The starting design is a nanobody modeled against a bacterial polymerase beta nucleotidyltransferase domain-containing protein, or possibly one domain of it. All structures here are computed, so every effect on binding is a prediction rather than a measurement.

Target: MNKMEYRSVWDERKEEERQRRKSAIEKAELVAKVLKDKYHAKETILFGSLVSRPDFLWCGTDIDLLVKGLNSKKYFKILAEVSALAHPFQIDLIPFEKAMSPIKKRALKEGLRI

Starting nanobody: QVQLVESGGGLVQAGGSLRLSCAASGSTSSIKFRGWYRQAPGKERELVAAINVRYGIPYYADSVKGRFTISRDNAKNTVYLQMNSLKPEDTAVYYCAALVGGGLTSYWGQGTQVTVSS

This is the structural model for those sequences.
């Protein structure tokens, strides 16, 4: 009697999503360290799908950071550098001082200080 | 592929106003920023204004703050640059730009001439 062996496609997908989330958070922490150490950011808050909707990270995962104390004159230079560090994930780097109130409220309520 | 089409350039007297438009078509879902750069004769291309497409946050060069306003119409997939209090120093070719992922600029329009006479 031959028994068909299956690995659950569902179990493999869940493990891939956990590893992707773990990897994305590690990249976000690396970016936050650069922002603080090199660019003197005062505070970095991770928010968005990595924090609020972890089960839906299998496509189009963005790292959303709300950052206090960015030098606005260097914004695009900083964005280019941290985008390279975040690869393969895309990054949204949001200056706290420019963010509208709904974005600030969501990040402060749901975000992770890193 | 993303195609960008500018319009609205021209000749204007100092102190006048112009409005540039940039319509985008094609696969626009990966675009993080829309904006304008300009290049005057003998000078490097420089950022004028950009807007974050997801959060709507605008960014301006110091030389245009308070005079230029970037805005957008999501239904038309179009961004606008309202240029007020124009100076002869604003004379340049203005390029619409779309920025993707980790790149600073991934797509460019053909450019539109803005000439400000004294």
């Amino acid at each position: 009697m031959n028994k068909m062996e299956y690995r659950s496609v569902w179990d493999e997908r869940k493990e891939e999503e956990r590893q992707r989330r773990k990897s994305a958070i590690e990249k976000a922490e690396l970016v936050a360290k650069v922002l603080k150490d090199k660019y003197h950011a005062k505070e970095t808050i991770l928010f968005g799908s990595l924090v609020s909707r972890p089960d839906f990270l299998w496509c189009g995962t963005d790292i959303d950071l709300l950052v206090k104390g960015l030098n606005s004159k260097k914004y695009f230079k900083i964005l280019a550098e941290v985008s390279a560090l975040a690869h393969p994930f895309q990054i949204d780097l949001i200056p706290f001082e420019k963010a509208m109130s709904p974005i600030k409220k969501r990040a402060l309520k749901e975000g992770l200080r890193i | 592929q993303v195609q960008l089409v500018e319009s609205g350039g021209g000749l204007v007297q100092a102190g006048g106003s112009l409005r540039l438009s940039c319509a985008a078509s094609g696969s626009t879902s990966s675009i993080k920023f829309r904006g304008w750069y300009r290049q005057a004769p003998g000078k490097e291309r420089e950022l004028v204004a950009a807007i974050n497409v997801r959060y709507g946050i605008p960014y301006y060069a110091d030389s245009v703050k308070g005079r230029f306003t970037i805005s957008r119409d999501n239904a038309k997939n179009t961004v606008y640059l309202q240029m007020n209090s124009l100076k002869p120093e604003d004379t340049a070719v203005y390029y619409c730009a779309a920025l993707v992922g980790g790149g600073l600029t991934s797509y460019w329009g053909q450019g539109t001439q803005v000439t400000v006479s004294s």

Numbering runs sequentially along each chain, without an antibody scheme. The nanobody sits mainly on CDR1 and CDR2. Its K32 and R54 face an acidic patch formed by target D62, D64 and D92, while its F33, Y55, I57 and Y59 cover a largely hydrophobic surface including target Y75, F76, L79 and I94. Framework residues also reach the target.

Each mutant is made from, and compared with, the template: the best design so far. Substitutions are always in the binder, and the partners named are the target's.

## Mutant 1

F33 in CDR1 rests against Y75, F76 and L79 on a target helix. What does F33M do?

Prediction: Computed binding goes down sharply, and no reliable pose emerges. Methionine is hydrophobic too, but probably cannot replace a flat, rigid ring here.

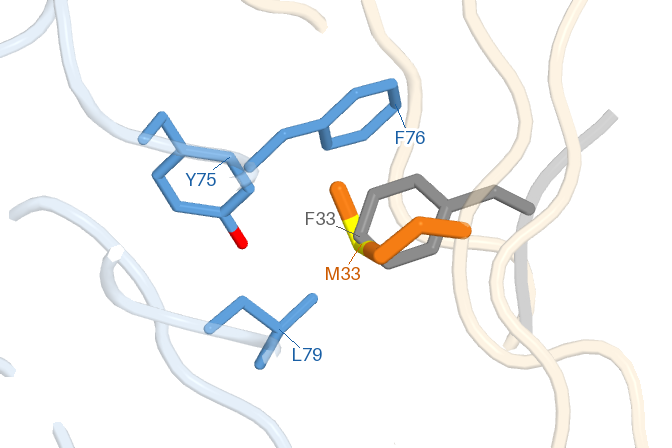
F33M beside target Y75, F76 and L79, with the old side chain gray, the new one orange and target residues blue. Here and below, any dashes link polar atoms that lie close in one sampled model; the text goes by what most predictions agree on, which may be fewer bonds.

## Mutant 2

R54 in CDR2 forms salt bridges with D62, D64 and D92, and G101 in CDR3 grazes S83 and Q90. What follows from R54N with G101A?

Prediction: This is expected to be a far weaker binder, with no dependable placement. The lost charge is a plausible cause, though the substitutions are not separated.

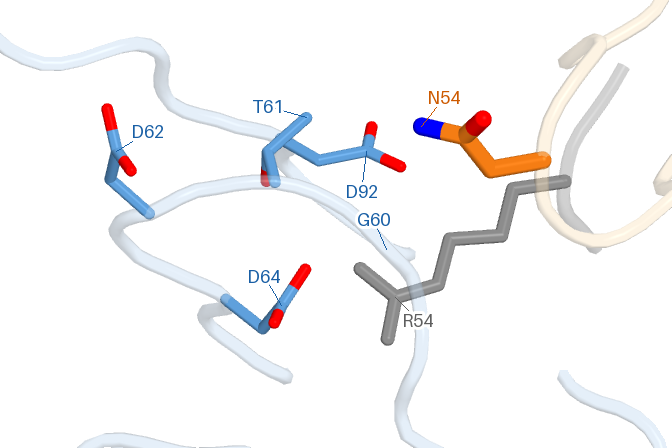
R54N with target D62, D64 and D92.

## Mutant 3

How does F33W fare where phenylalanine meets Y75, F76 and L79?

Prediction: Predicted binding is greatly reduced, leaving the pose uncertain. Aromatic character alone seems insufficient, and tryptophan may be too large.

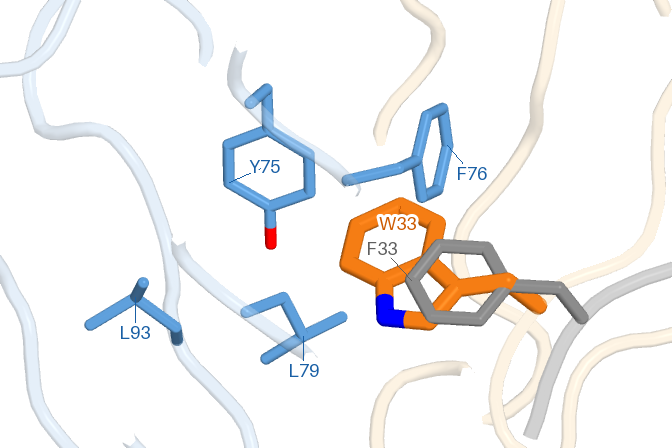
F33W with target Y75, F76, L79 and L93.

## Mutant 4

T28 in CDR1 has no lasting partner, and G102 in CDR3 brushes A80 and S83. What about T28I with G102N?

Prediction: Predicted binding is essentially unchanged, so the template stays. I28 remains uninvolved. N102 meets L79 and hydrogen-bonds to S83 and the I91 backbone, yet these contacts bring no clear gain.

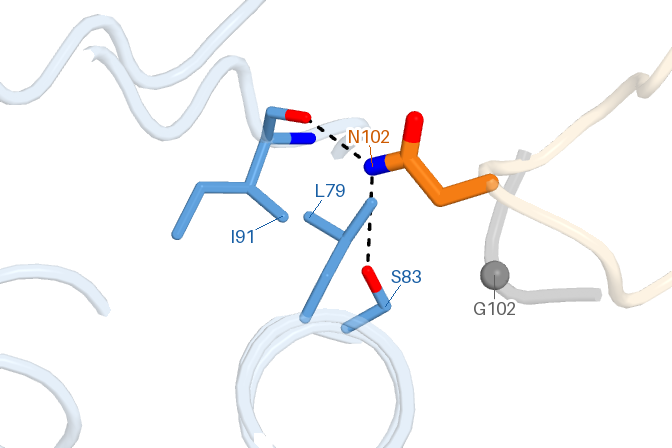
G102N with target L79, S83 and I91.

## Mutant 5

In CDR2, Y55 lies against F47, D92, I94 and I103 and hydrogen-bonds to D64. Y59 covers Y75, F76, P95 and K98. What happens with Y55F and Y59F?

Prediction: Computed binding goes up, and this mutant becomes the template. Both rings keep their packing partners, while the bond to D64 disappears. These largely nonpolar sites may prefer rings without a hydroxyl to bury, though either substitution could be responsible.

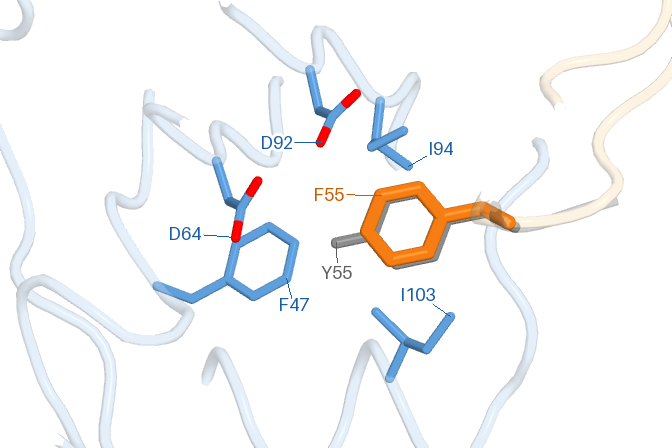
Y55F with target F47, D64, D92, I94 and I103.

## Mutant 6

F33 contacts Y75, F76 and L79, while N52 in CDR2 only skims D92 and I94. How do F33H and N52K fare together?

Prediction: A much weaker binder is expected, and its position is unresolved. Histidine may be too polar for the helix surface, or lysine too long for position 52.

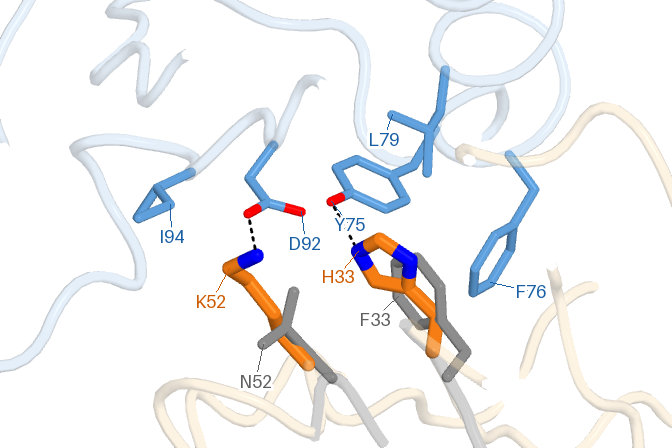
F33H and N52K with target Y75, F76, L79, D92 and I94.

## Mutant 7

R54 pairs with the acidic patch, and G101 lies at the edge of S83 and Q90. What do R54H and G101S do?

Prediction: Computed binding goes down steeply, without a credible pose. Shorter and mostly neutral, histidine probably cannot serve the aspartates, although serine's share is unknown.

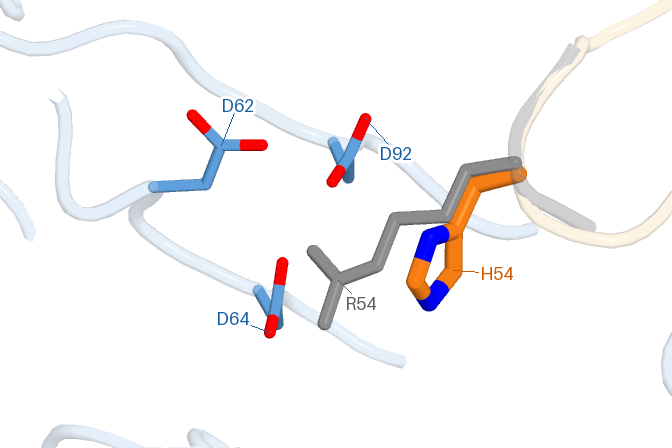
R54H laid onto the template's pose, with target D62, D64 and D92.

## Mutant 8

R54 bridges the aspartates, and G102 lightly brushes L79, A80 and S83. What comes of R54N with G102I?

Prediction: Predicted binding is heavily reduced, and the mutant finds no settled placement. Suspicion again falls on losing arginine, but isoleucine could also crowd the helix.

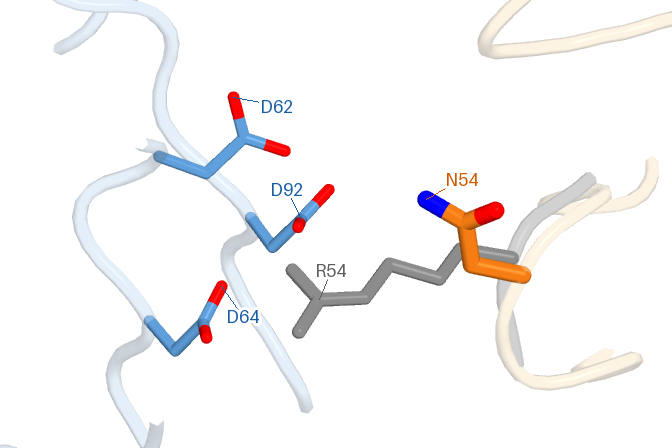
R54N laid onto the template's pose, with target D62, D64 and D92.

## Mutant 9

What does R54N do alone, at the position facing D62, D64 and D92?

Prediction: It too is expected to be a far weaker binder, with no reliable pose. This substitution suffices for the loss, suggesting that the acidic patch needs a long, positive side chain here.

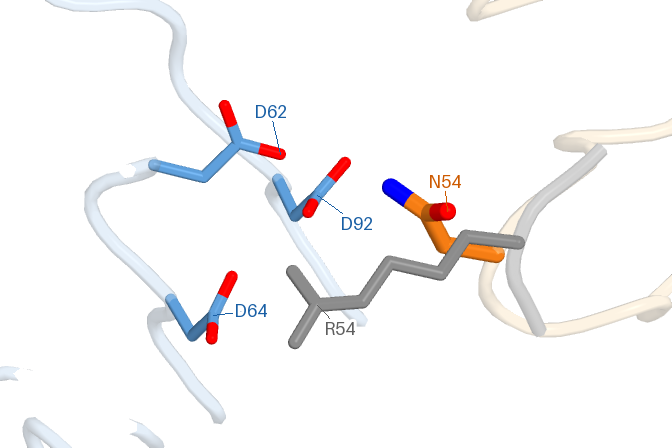
R54N alone, laid onto the template's pose, with target D62, D64 and D92.

## Mutant 10

S30 in CDR1 has no regular partner, and G101 grazes S83 and Q90. What is the effect of S30R with G101N?

Prediction: Predicted binding is improved, making this the new template. R30 and N101 each form a backbone hydrogen bond with Q90, and R30 also leans on it. Binder K32 now presses against D92, and binder L104 against S83 and A84. Together, the substitutions may seat CDR1 and CDR3 more snugly.

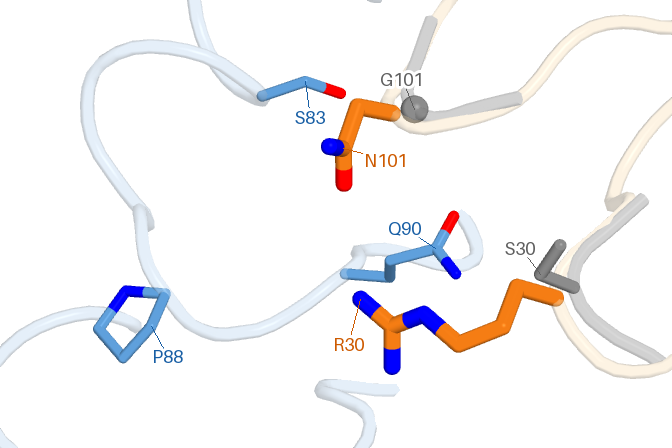
S30R and G101N with target S83, P88 and Q90.

## Mutant 11

A50 in CDR2 touches F76, and L104 in CDR3 rests on S83 and A84. What do A50I and L104Y do?

Prediction: Computed binding goes down a long way, and the pose becomes unreliable. Both side chains grow, so either may overfill its space.

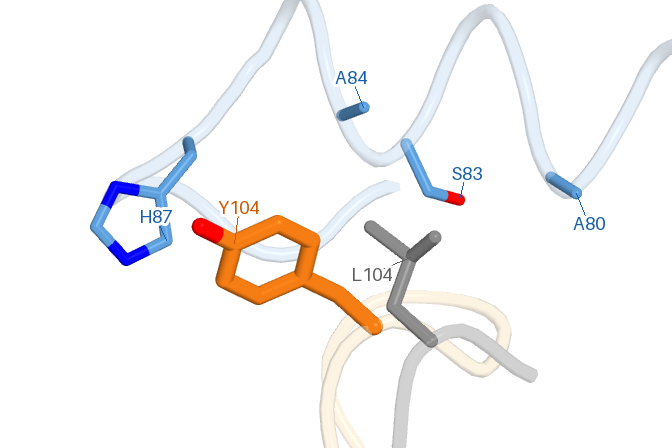
L104Y with target A80, S83, A84 and H87.

## Mutant 12

R30 engages Q90, while F55 lies against F47, D92, I94 and I103. How does R30T with F55L compare?

Prediction: Predicted binding is reduced. T30 loses Q90, and L55 keeps only I94. Binder L99 gains contact with F76, but binder K32 stops packing against D92, I57 leaves I94, and N101 loses its bond to Q90. Either shorter side chain could be loosening the interface.

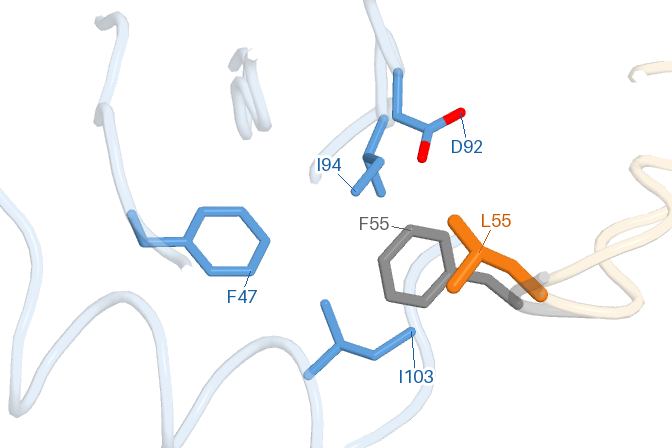
F55L with target F47, D92, I94 and I103.

## Mutant 13

N101 has a backbone hydrogen bond with Q90, and G102 skims L79, A80 and S83. What follows from N101D and G102Y?

Prediction: This mutant is expected to be a much weaker binder. D101 hydrogen-bonds to Q90, Y102 meets L79, and binder R54 regains a salt bridge to target D62 that the template lacks. However, binder R30 loses its bond to Q90, and the packing of K32 on D92 and L104 on S83 disappears. Added charge or bulk may displace the loops.

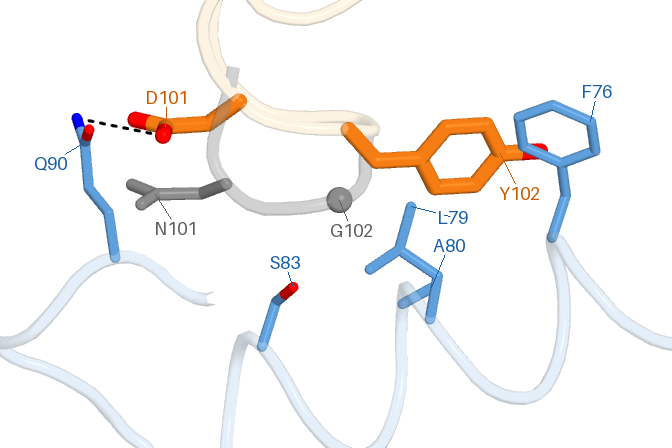
N101D and G102Y with target F76, L79, A80, S83 and Q90.

## Mutant 14

F33 and F59 both touch Y75 and F76, with F33 also reaching L79 and F59 reaching P95 and K98. What about F33L with F59V?

Prediction: Computed binding goes down drastically, with no trustworthy pose. Smaller aliphatic side chains probably leave gaps, though the loss cannot be assigned to either.

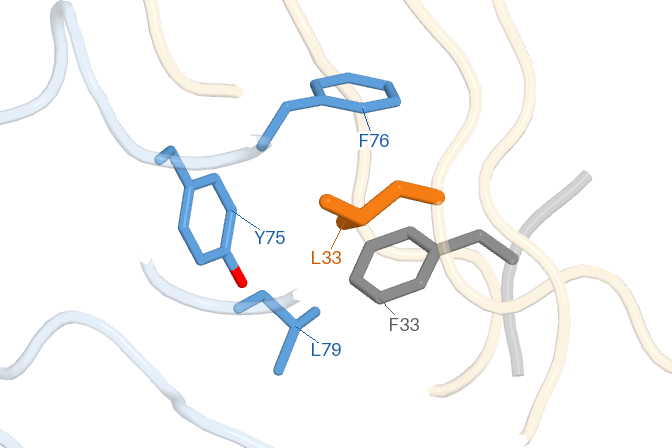
F33L with target Y75, F76 and L79.

## Mutant 15

R30 binds Q90 in the model, and N52 sits just within reach of D92 and I94. How do R30S and N52K fare?

Prediction: Predicted binding is greatly reduced, and no firm placement appears. Earlier templates held a pose with S30, so lysine is the likelier cause, perhaps through crowding. It is never tested alone.

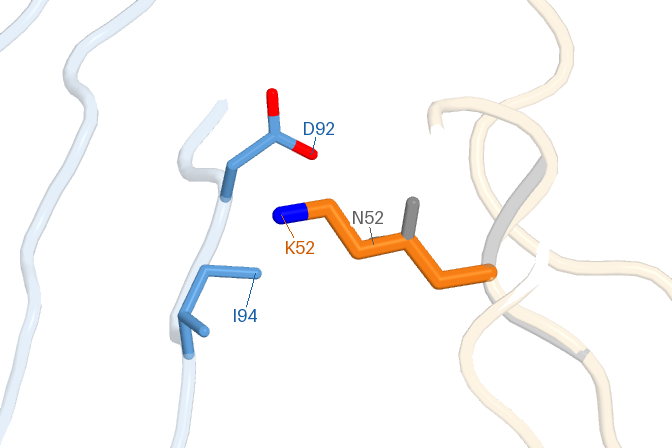
N52K laid onto the template's pose, with target D92 and I94.

## Mutant 16

N101 makes a backbone hydrogen bond with Q90. What does N101S do?

Prediction: A weaker binder is expected. S101 only grazes S83 and Q90, and binder R30 also loses its bond to Q90, although R54 regains target D62. Asparagine seems to support the whole arrangement around Q90.

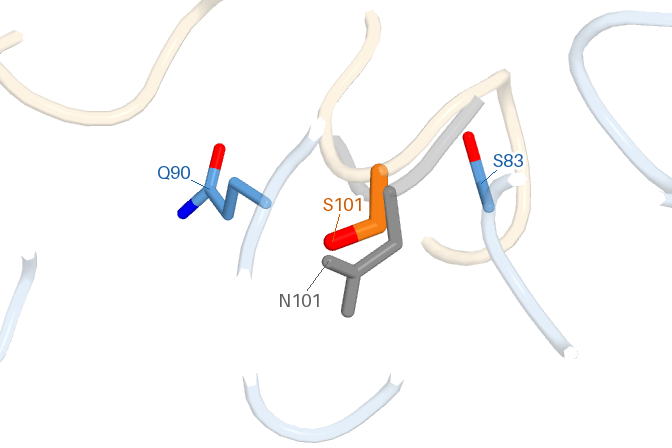
N101S with target S83 and Q90.

## Mutant 17

K32 in CDR1 forms salt bridges with D62 and D92 and lies against Q90 and D92. What is the effect of K32R?

Prediction: Computed binding goes up, and the substitution is kept. R32 retains the salt bridges and Q90 contact, though not the packing against D92, and binder R54 recovers its bridge to target D62. Arginine's broad charged group may suit the clustered aspartates better.

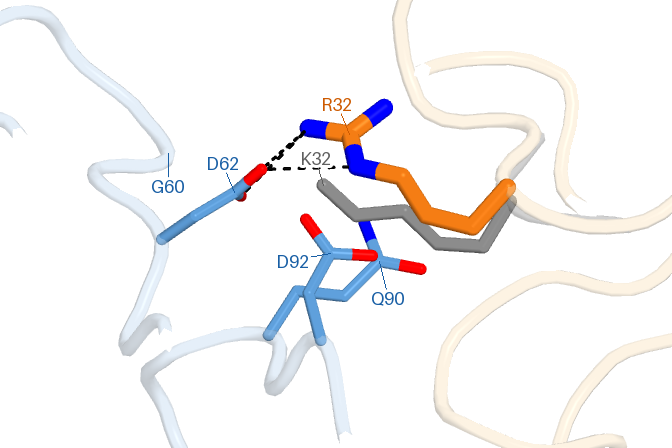
K32R with target G60, D62, Q90 and D92.

## What this target wants

The best design is mutant 17, carrying S30R, K32R, Y55F, Y59F and G101N. Its predicted binding is greatly improved over the start, though confidence in the modeled interface is only moderate.

Final nanobody: QVQLVESGGGLVQAGGSLRLSCAASGSTSRIRFRGWYRQAPGKERELVAAINVRFGIPFYADSVKGRFTISRDNAKNTVYLQMNSLKPEDTAVYYCAALVNGGLTSYWGQGTQVTVSS

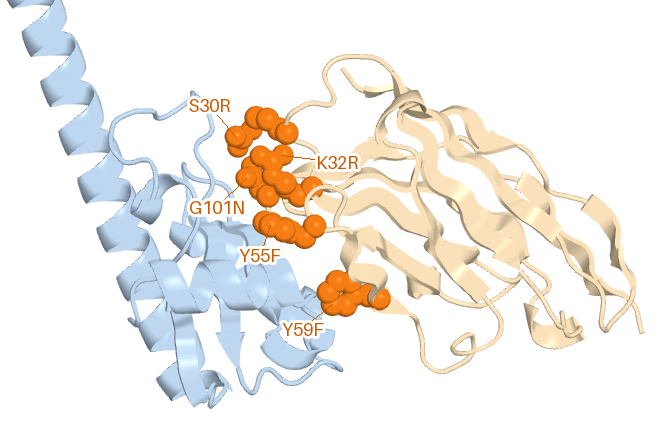
The final complex, with the target pale blue, the binder pale orange and side chains that differ from the start as orange spheres.

The predictions favor arginines at binder positions 32 and 54, facing the target's acidic D62, D64 and D92. They favor phenylalanine at binder position 33 against the Y75, F76 and L79 helix, and, tested as a pair, phenylalanines at 55 and 59 over the hydrophobic surface around target I94 and P95. At target Q90, they favor binder N101 accompanied by R30.

They disfavor removing the charge at binder position 54, or replacing F33 with either a flexible or a larger side chain. On evidence from paired substitutions only, they also argue against lysine at 52, smaller aliphatic residues at 55 and 59, aspartate at 101, and added bulk at 50, 102 or 104, although asparagine at 102 appears tolerated.